# A nanobody against a CoA-binding domain-containing protein

We start with a nanobody of 115 residues that rests all three CDR loops, and some framework, against the strands, loops and helix of a CoA-binding domain-containing protein. Every structure and every effect on binding here is computed, not measured.

Our target: MPIIEKDEDIKKILKESKNVAVVGISTNPSKPSYFVSEVVKNYGFNIYFVNPKYAGQEILGRPVYKSLLDILVDIDIVDVFRRPADVKFTAEEAKKKGFKTFWFQPGTVNEEVVKELDKEGYNVIVGKCMKVECQKLL

Our starting binder: QVQLQESGGGLVQAGGSLRLSCAVSGITFGLLAFYWYRQAPGKQRELVAIIFTKGTTQYADSAKGRFTISRDNTKNTVYLQMDNLKPEDTAVYYCNAHFNGAEYWGQGTQVTVSS

Here is the predicted structure of the unmutated complex.
Amino acid sequence: MPIIEKDEDIKKILKESKNVAVVGISTNPSKPSYFVSEVVKNYGFNIYFVNPKYAGQEILGRPVYKSLLDILVDIDIVDVFRRPADVKFTAEEAKKKGFKTFWFQPGTVNEEVVKELDKEGYNVIVGKCMKVECQKLL
Amino acid sequence: QVQLQESGGGLVQAGGSLRLSCAVSGITFGLLAFYWYRQAPGKQRELVAIIFTKGTTQYADSAKGRFTISRDNTKNTVYLQMDNLKPEDTAVYYCNAHFNGAEYWGQGTQVTVSS
């Protein structure tokens, strides 16, 4: 399955997805994980925040989970705001949890993980801002 | 020392009820999110319910409509009310707490549901 690059394919994923896990959420409004999620939240997605540092708290009116494995609904999109070095651990947890699309935000891309997930048949979106794609395509 | 002490387990007939308690000491209770896990013999440990610091709850499908997680900040205690119990609910139930990347576990309490 190819890496998802065409606007029509990204739009289809966005329209068909409901549950989004945001991995690496920050409490700081100046961080991309915060201000991207603030915008994306308004497009009708159910947002599930993940960060062990802030687990148990609320950010943007939503609870923060310690791990993807603690989210008790099916996840459509894993939206990643982590350093490339750490993304492998996120991908491993995501595979145990189950998901449809792995979305690498700008600055998070780990090429080994991209190739692995693509080979295993997951939808992969690479180096795109989910806020920008929602604003452009929805 | 942070301690989580479960109690309230035991033997109960199918269709019955139990309330598990998790008493917490050695840390500020209000900072913690709490989890109930269970593990049946030969099975992987599974998450049953979550209560977040502000009281929002989440439940596994197997628990929805039958189990209720709650917290009492005045008693520093988390509860799991289990109603309409079934033999498949038989397991050791563990209280788990989380704060700032650290996890704390209780010793577990046995729940046995006879048919």
């Amino acid at each position: 399955m190819p890496i998802i690059e065409k606007d029509e394919d990204i739009k289809k994923i966005l329209k068909e997805s409901k549950n989004v896990a945001v991995v690496g959420i920050s409490t700081n409004p100046s961080k991309p994980s915060y201000f991207v999620s603030e915008v994306v939240k308004n497009y009708g997605f159910n947002i599930y925040f993940v960060n062990p540092k802030y687990a148990g708290q609320e950010i943007l009116g939503r609870p923060v989970y310690k791990s993807l494995l603690d989210i008790l609904v099916d996840i459509d999109i894993v939206d990643v705001f982590r350093r490339p070095a750490d993304v492998k651990f996120t991908a491993e947890e995501a595979k145990k949890k189950g998901f449809k699309t792995f979305w690498f935000q700008p600055g998070t891309v780990n090429e080994e993980v991209v190739k692995e997930l693509d080979k295993e048949g997951y939808n992969v979106i690479v180096g795109k801002c989910m806020k920008v794609e929602c604003q452009k395509l929805l | 020392q942070v301690q989580l002490q479960e109690s309230g387990g035991g033997l109960v007939q199918a269709g019955g009820s139990l309330r598990l308690s998790c008493a917490v000491s050695g840390i500020t209770f209000g900072l913690l999110a709490f989890y109930w896990y269970r593990q049946a013999p030969g099975k992987q440990r599974e998450l049953v319910a979550i209560i977040f610091t502000k009281g929002t709850t989440q439940y596994a499908d197997s628990a929805k409509g039958r189990f209720t997680i709650s917290r009492d900040n005045t008693k520093n205690t988390v509860y799991l009310q289990m109603d309409n119990l079934k033999p498949e609910d038989t397991a050791v139930y563990y209280c788990n707490a989380h704060f700032n990347g650290a996890e704390y576990w209780g010793q577990g309490t046995q729940v046995t549901v006879s048919s």

Numbering runs sequentially along each chain, without an antibody scheme. In CDR2, the binder's Phe52 lies against target Gly56, Pro63 and Tyr65, while its Thr53 hydrogen-bonds to Gly56. The binder's Tyr35, Tyr37, His98 and Glu103 gather around target Lys66. Each round edits the working design, our best so far.

## Round 1: aspartate in place of Glu103

Predicted binding improves under this CDR3 edit. Aspartate gives up glutamate's packing against target Lys66 but keeps the salt bridge, and binder Asn96 gains a hydrogen bond to that lysine. Perhaps the shorter acid holds the lysine where a neighbor can reach it. Asp103 joins the working design.

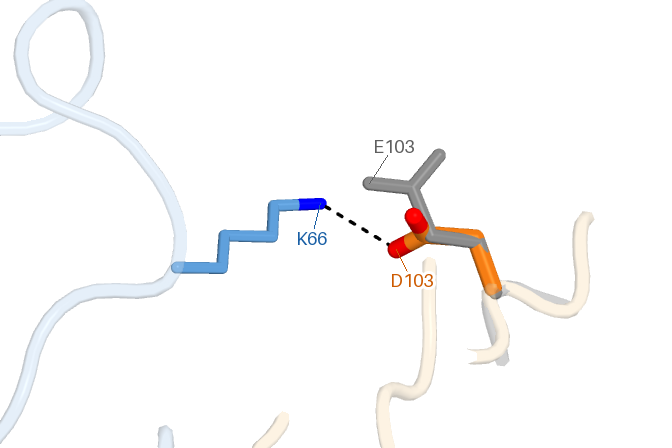
Aspartate in place of Glu103 beside target Lys66, with the old side chain gray, the new one orange and the target blue. The close-ups each come from a single predicted structure, whose polar contacts are dashed; only those that persist from model to model count as bonds in the text.

## Round 2: valine in place of Tyr35, asparagine in place of Thr53, tyrosine in place of His98

With this variant, binding is expected to decrease. Val35, in CDR1, no longer reaches target Lys66. Asn53 keeps only the backbone pairing with target Gly56, and Tyr98 loses histidine's hydrogen bond to target Pro52. We cannot apportion the blame, and we keep none of them.

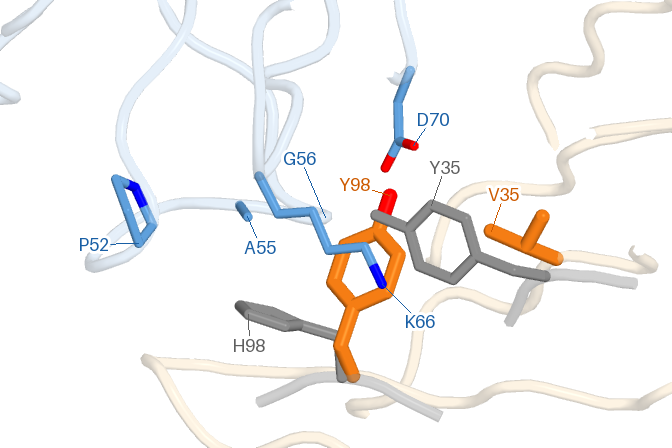
Tyrosine in place of His98 and valine in place of Tyr35, with target Pro52, Ala55, Gly56, Lys66 and Asp70.

## Round 3: tyrosine in place of His98

With only this edit in the sequence, predicted affinity is about unchanged. The larger CDR3 ring still covers target Pro52, Ala55 and Lys66. Hydrogen bonds from binder positions 96, 98 and 101 disappear, while binder Ile50 gains contact with target Asp70. His98 stays, and round 2's decline seems to need its other edits.

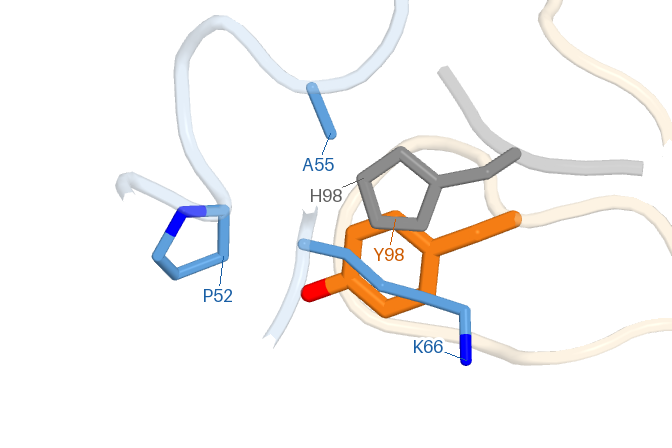
Tyrosine in place of His98, with target Pro52, Ala55 and Lys66.

## Round 4: methionine in place of Phe52, arginine in place of Lys54, phenylalanine in place of Asn100

When these are applied, the interface is predicted to weaken sharply. Met52 touches the same target residues as phenylalanine, Arg54 only grazes target Glu58, and Phe100 settles against target Lys53. Binder Gln58 even gains a hydrogen bond to target Tyr65. The contacts hardly explain so large a fall, and we move on without these edits.

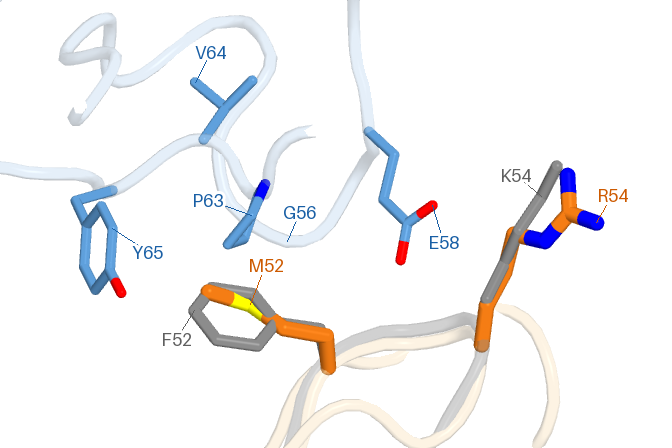
Methionine in place of Phe52 and arginine in place of Lys54, with target Gly56, Glu58, Pro63, Val64 and Tyr65.

## Round 5: glutamate in place of Gly101

Modelled binding is preserved. This CDR3 position keeps its backbone hydrogen bond to target Pro52, and the new side chain leans on target Pro52 and Lys53. There is evidently room for it but no clear reward, so glycine remains.

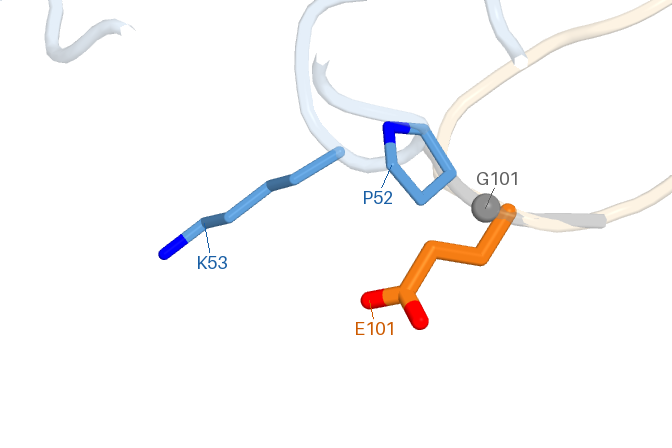
Glutamate in place of Gly101, with target Pro52 and Lys53.

## Round 6: arginine in place of Tyr35, serine in place of Phe52, histidine in place of Asp103

Binding is expected to fall steeply. The variant has no reliable placement on the target, so we cannot read new contacts. Chemically, it removes the ring against target Tyr65, takes away the acid paired with target Lys66 and puts a positive charge near that lysine. Any of these could hurt, and all are dropped.

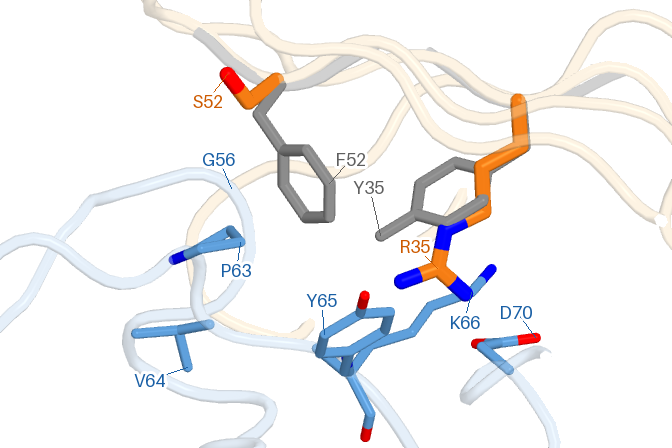
Serine in place of Phe52 and arginine in place of Tyr35, laid onto the earlier design's pose, with target Gly56, Pro63, Val64, Tyr65, Lys66 and Asp70.

## Round 7: aspartate in place of Gln58

Once this edit is in CDR2, predicted affinity is higher. Glutamine only brushes target Tyr65 and Leu72, whereas aspartate hydrogen-bonds to the tyrosine and rests against the leucine. A short carboxylate is a good acceptor for a tyrosine hydroxyl, which plausibly explains the gain. We carry Asp58 forward alongside Asp103.

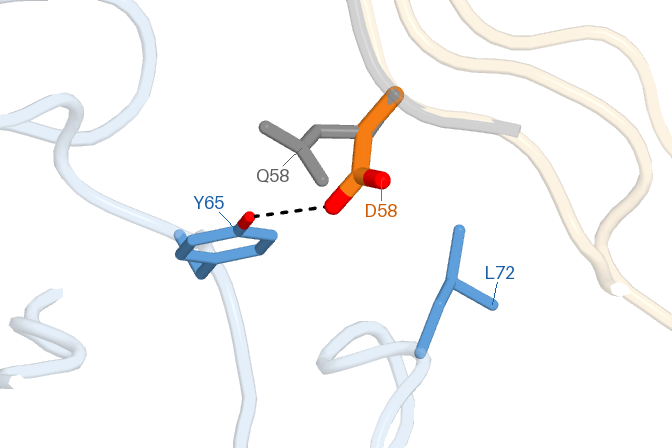
Aspartate in place of Gln58, with target Tyr65 and Leu72.

## Round 8: tyrosine in place of His98

On the updated working design, the predicted hold on the target persists much as it was. Tyrosine adds packing on target Pro52 and Ala55, but the hydrogen bonds from binder positions 98 and 101 to Pro52 go. The trade appears even, so histidine stays.

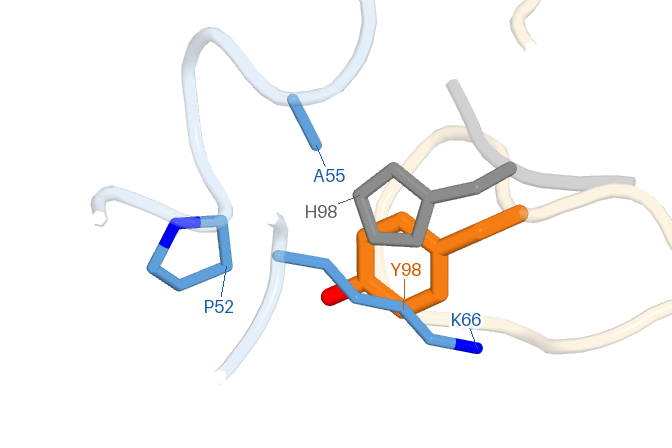
Tyrosine in place of His98, beside target Pro52, Ala55 and Lys66.

## Round 9: leucine in place of Ala33

Predicted binding is impaired. In CDR1, alanine scarcely meets target Gly56, while leucine presses on both Ala55 and Gly56. Binder Tyr35 gains a hydrogen bond to target Asp70, but framework Tyr37 loses its bonds to target Lys66 and Asp70, and binder Asn96 lets go of Lys66. The extra bulk may shift the binder at its neighbors' expense. Alanine stays.

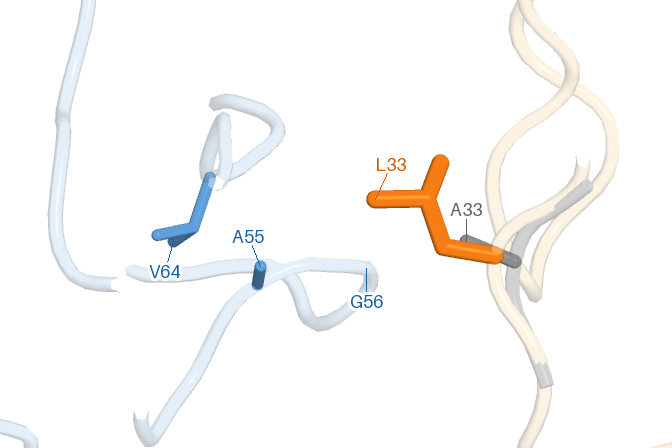
Leucine in place of Ala33, with target Ala55, Gly56 and Val64.

## Round 10: serine in place of Gly30

Binding is expected to stay level with the working design. Neither residue at this CDR1 position makes lasting contact with the target, so we leave the glycine.

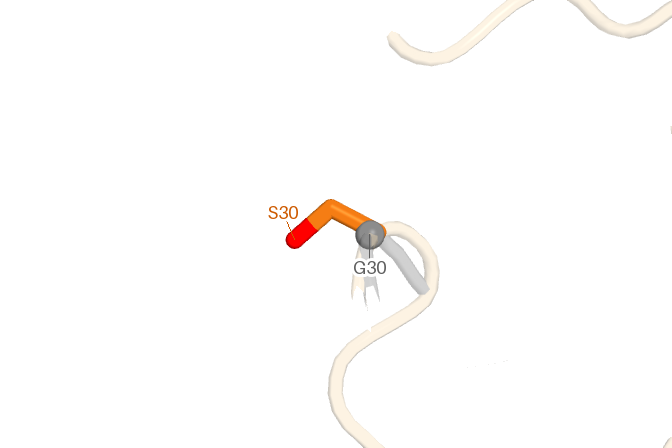
Serine in place of Gly30, with no target residue close enough to draw.

## Round 11: glutamate in place of Gly101

With Asp58 now present, this edit again leaves predicted affinity about unchanged. The backbone bond to target Pro52 survives, and the side chain touches target Lys53 without forming a salt bridge. Opposite charges nearby do not guarantee a gain, and we keep glycine.

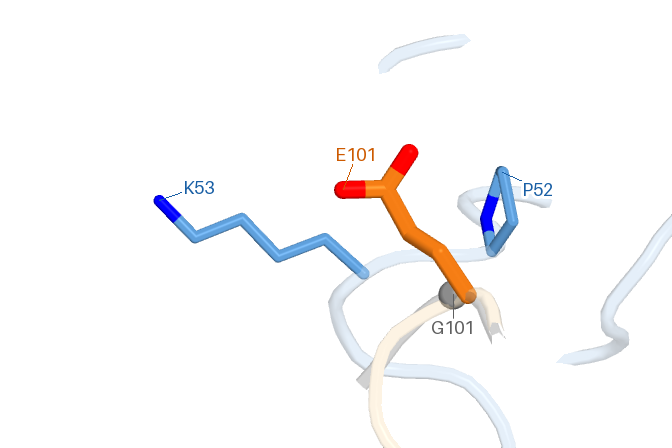
Glutamate in place of Gly101, beside target Pro52 and Lys53.

## Round 12: serine in place of Asn100

Modelled binding should hold steady. Both small polar residues merely skim target Pro52 and Lys53 from CDR3, so little seems at stake. Asparagine remains.

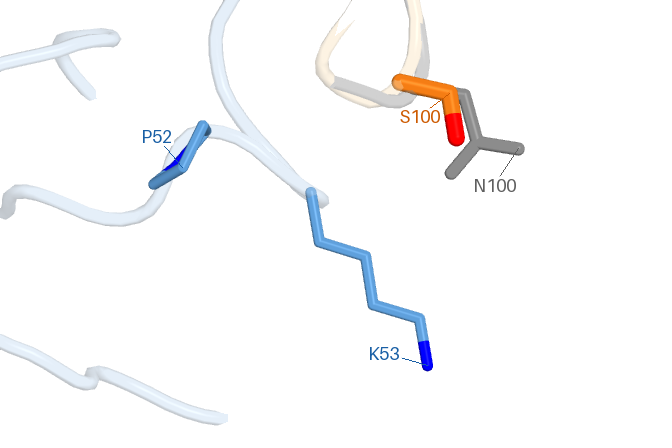
Serine in place of Asn100, with target Pro52 and Lys53.

## Round 13: leucine in place of Phe52

Predicted binding is severely impaired. Leucine still meets target Gly56 and Pro63 but misses Tyr65, and binder Thr53 loses its packing on Gly56. Here we have position 52 on its own, and hydrophobicity is apparently not enough. The broad, flat ring probably spans this patch and steadies its neighbor, so it stays.

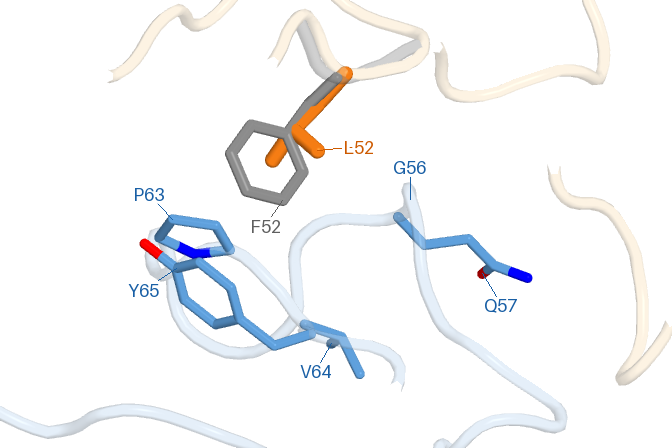
Leucine in place of Phe52, with target Gly56, Gln57, Pro63, Val64 and Tyr65.

## Round 14: isoleucine in place of Ala33

Binding is expected to decrease greatly. Like leucine, isoleucine reaches target Ala55 and Gly56. This time, though, Gly56 loses its contact with binder Phe52 and its backbone pairing with binder Thr53. Branching close to the backbone may wedge CDR2 away, and we keep alanine.

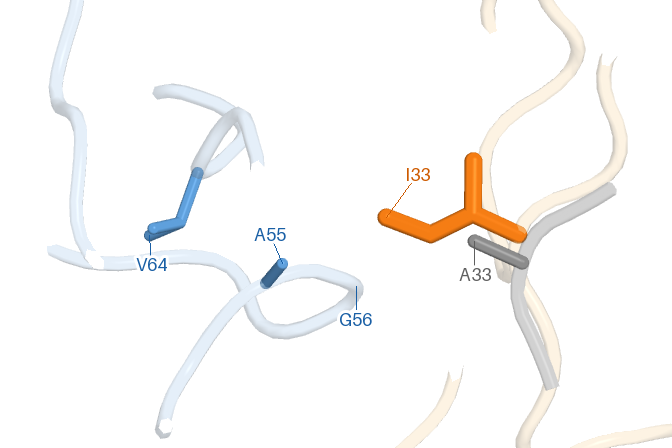
Isoleucine in place of Ala33, with target Ala55, Gly56 and Val64.

## Round 15: asparagine in place of Gly101

Predicted affinity is essentially the same. Asparagine retains the backbone bond to target Pro52, adds packing and hydrogen-bonds to the backbone of target Lys53. Such contacts may do little better than the water they replace. Glycine stays.

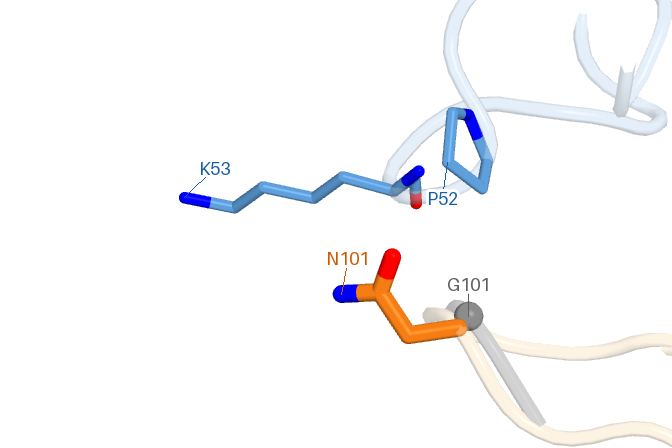
Asparagine in place of Gly101, with target Pro52 and Lys53.

## Round 16: lysine in place of Thr53

When this is applied, modelled binding weakens. The backbone pairing with target Gly56 survives, but threonine's side-chain hydrogen bond and packing vanish, as they did with asparagine. A short hydroxyl-bearing side chain seems well matched to that glycine's exposed backbone, so we retain it.

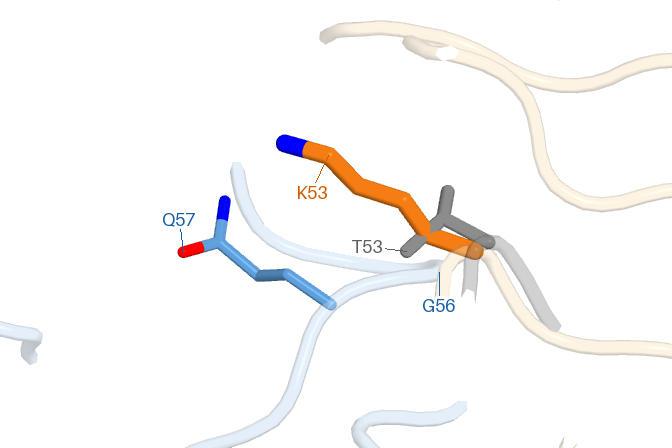
Lysine in place of Thr53, with target Gly56 and Gln57.

## Round 17: isoleucine in place of Phe52, aspartate in place of Asn96, valine in place of His98

Predicted binding suffers heavily. Asp96 forms a salt bridge with target Lys66, but Val98 leaves target Pro52 and Lys66 for Ala55. Ile52 misses target Tyr65, and binder Thr53 stops packing on target Gly56. That echoes round 13, making the lost ring a suspect, though these edits are not separated. None is kept.

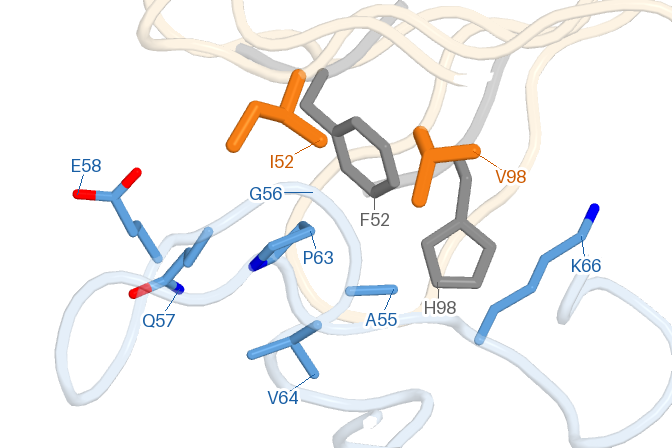
Isoleucine in place of Phe52 and valine in place of His98, with target Ala55, Gly56, Gln57, Glu58, Pro63, Val64 and Lys66.

## Round 18: leucine in place of Ala33, tyrosine in place of His98, glutamate in place of Gly101

Binding is expected to increase over the working design. Leu33 covers target Ala55 and Gly56. Tyr98 packs against target Ala55 and Lys66 and now keeps the hydrogen bond to Pro52's backbone, while Glu101 trades its own bond there for packing. Binder Tyr35 moves from target Lys66 to Asp70, and binder Tyr37 loses its bonds to both.

Singly, leucine lowered predicted binding and the other two were neutral, so the gain belongs to the combination. Perhaps the altered CDR3 accommodates the shift that leucine causes. We keep all three.

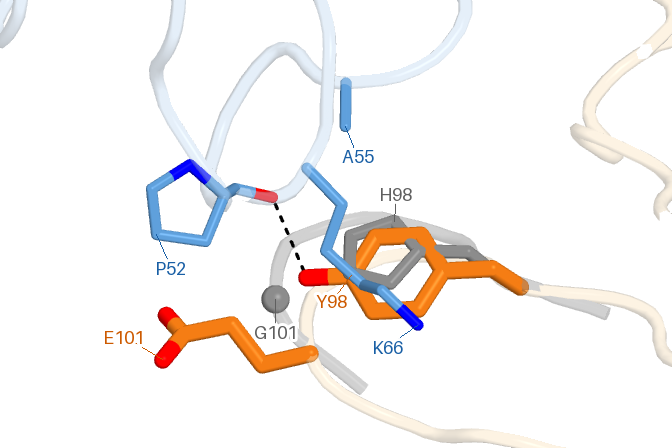
Tyrosine in place of His98 and glutamate in place of Gly101, with target Pro52, Ala55 and Lys66.

## What this target wants from a binder

Our best design carries Leu33, Asp58, Tyr98, Glu101 and Asp103. It has a confidently modelled interface and is predicted to bind far better than the start.

Its sequence: QVQLQESGGGLVQAGGSLRLSCAVSGITFGLLLFYWYRQAPGKQRELVAIIFTKGTTDYADSAKGRFTISRDNTKNTVYLQMDNLKPEDTAVYYCNAYFNEADYWGQGTQVTVSS

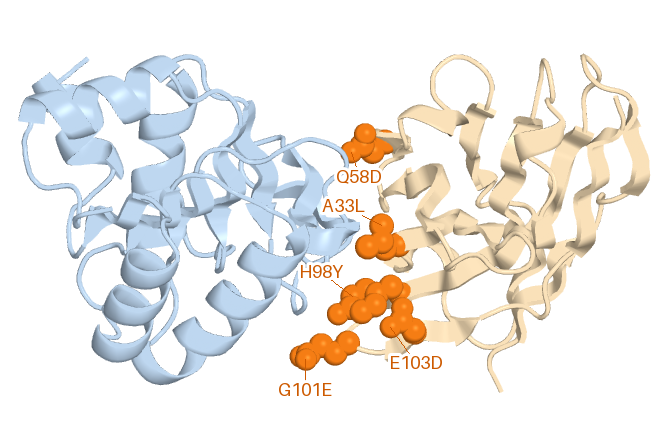
The whole final complex, with the target pale blue, the binder pale orange and the side chains that differ from the start as orange spheres.

The predictions favor a CDR2 fitted closely to the target's strands: phenylalanine at binder position 52 across target Gly56, Pro63, Val64 and Tyr65, and threonine at 53 bonded to Gly56's backbone. They also favor short acids, with binder Asp58 meeting target Tyr65 and binder Asp103 meeting target Lys66. Around these, binder Tyr35 and Leu47 rest on target Asp70, and binder Lys54 and Thr56 meet target Glu58.

The predictions argue against giving up the ring at binder position 52, the threonine at 53, or alanine at 33 for isoleucine. Leucine at 33 is favored only in the company of Tyr98 and Glu101. The single edits at binder positions 30, 100 and 101 make little computed difference, so an added contact is best judged by what it does to the rest of the interface.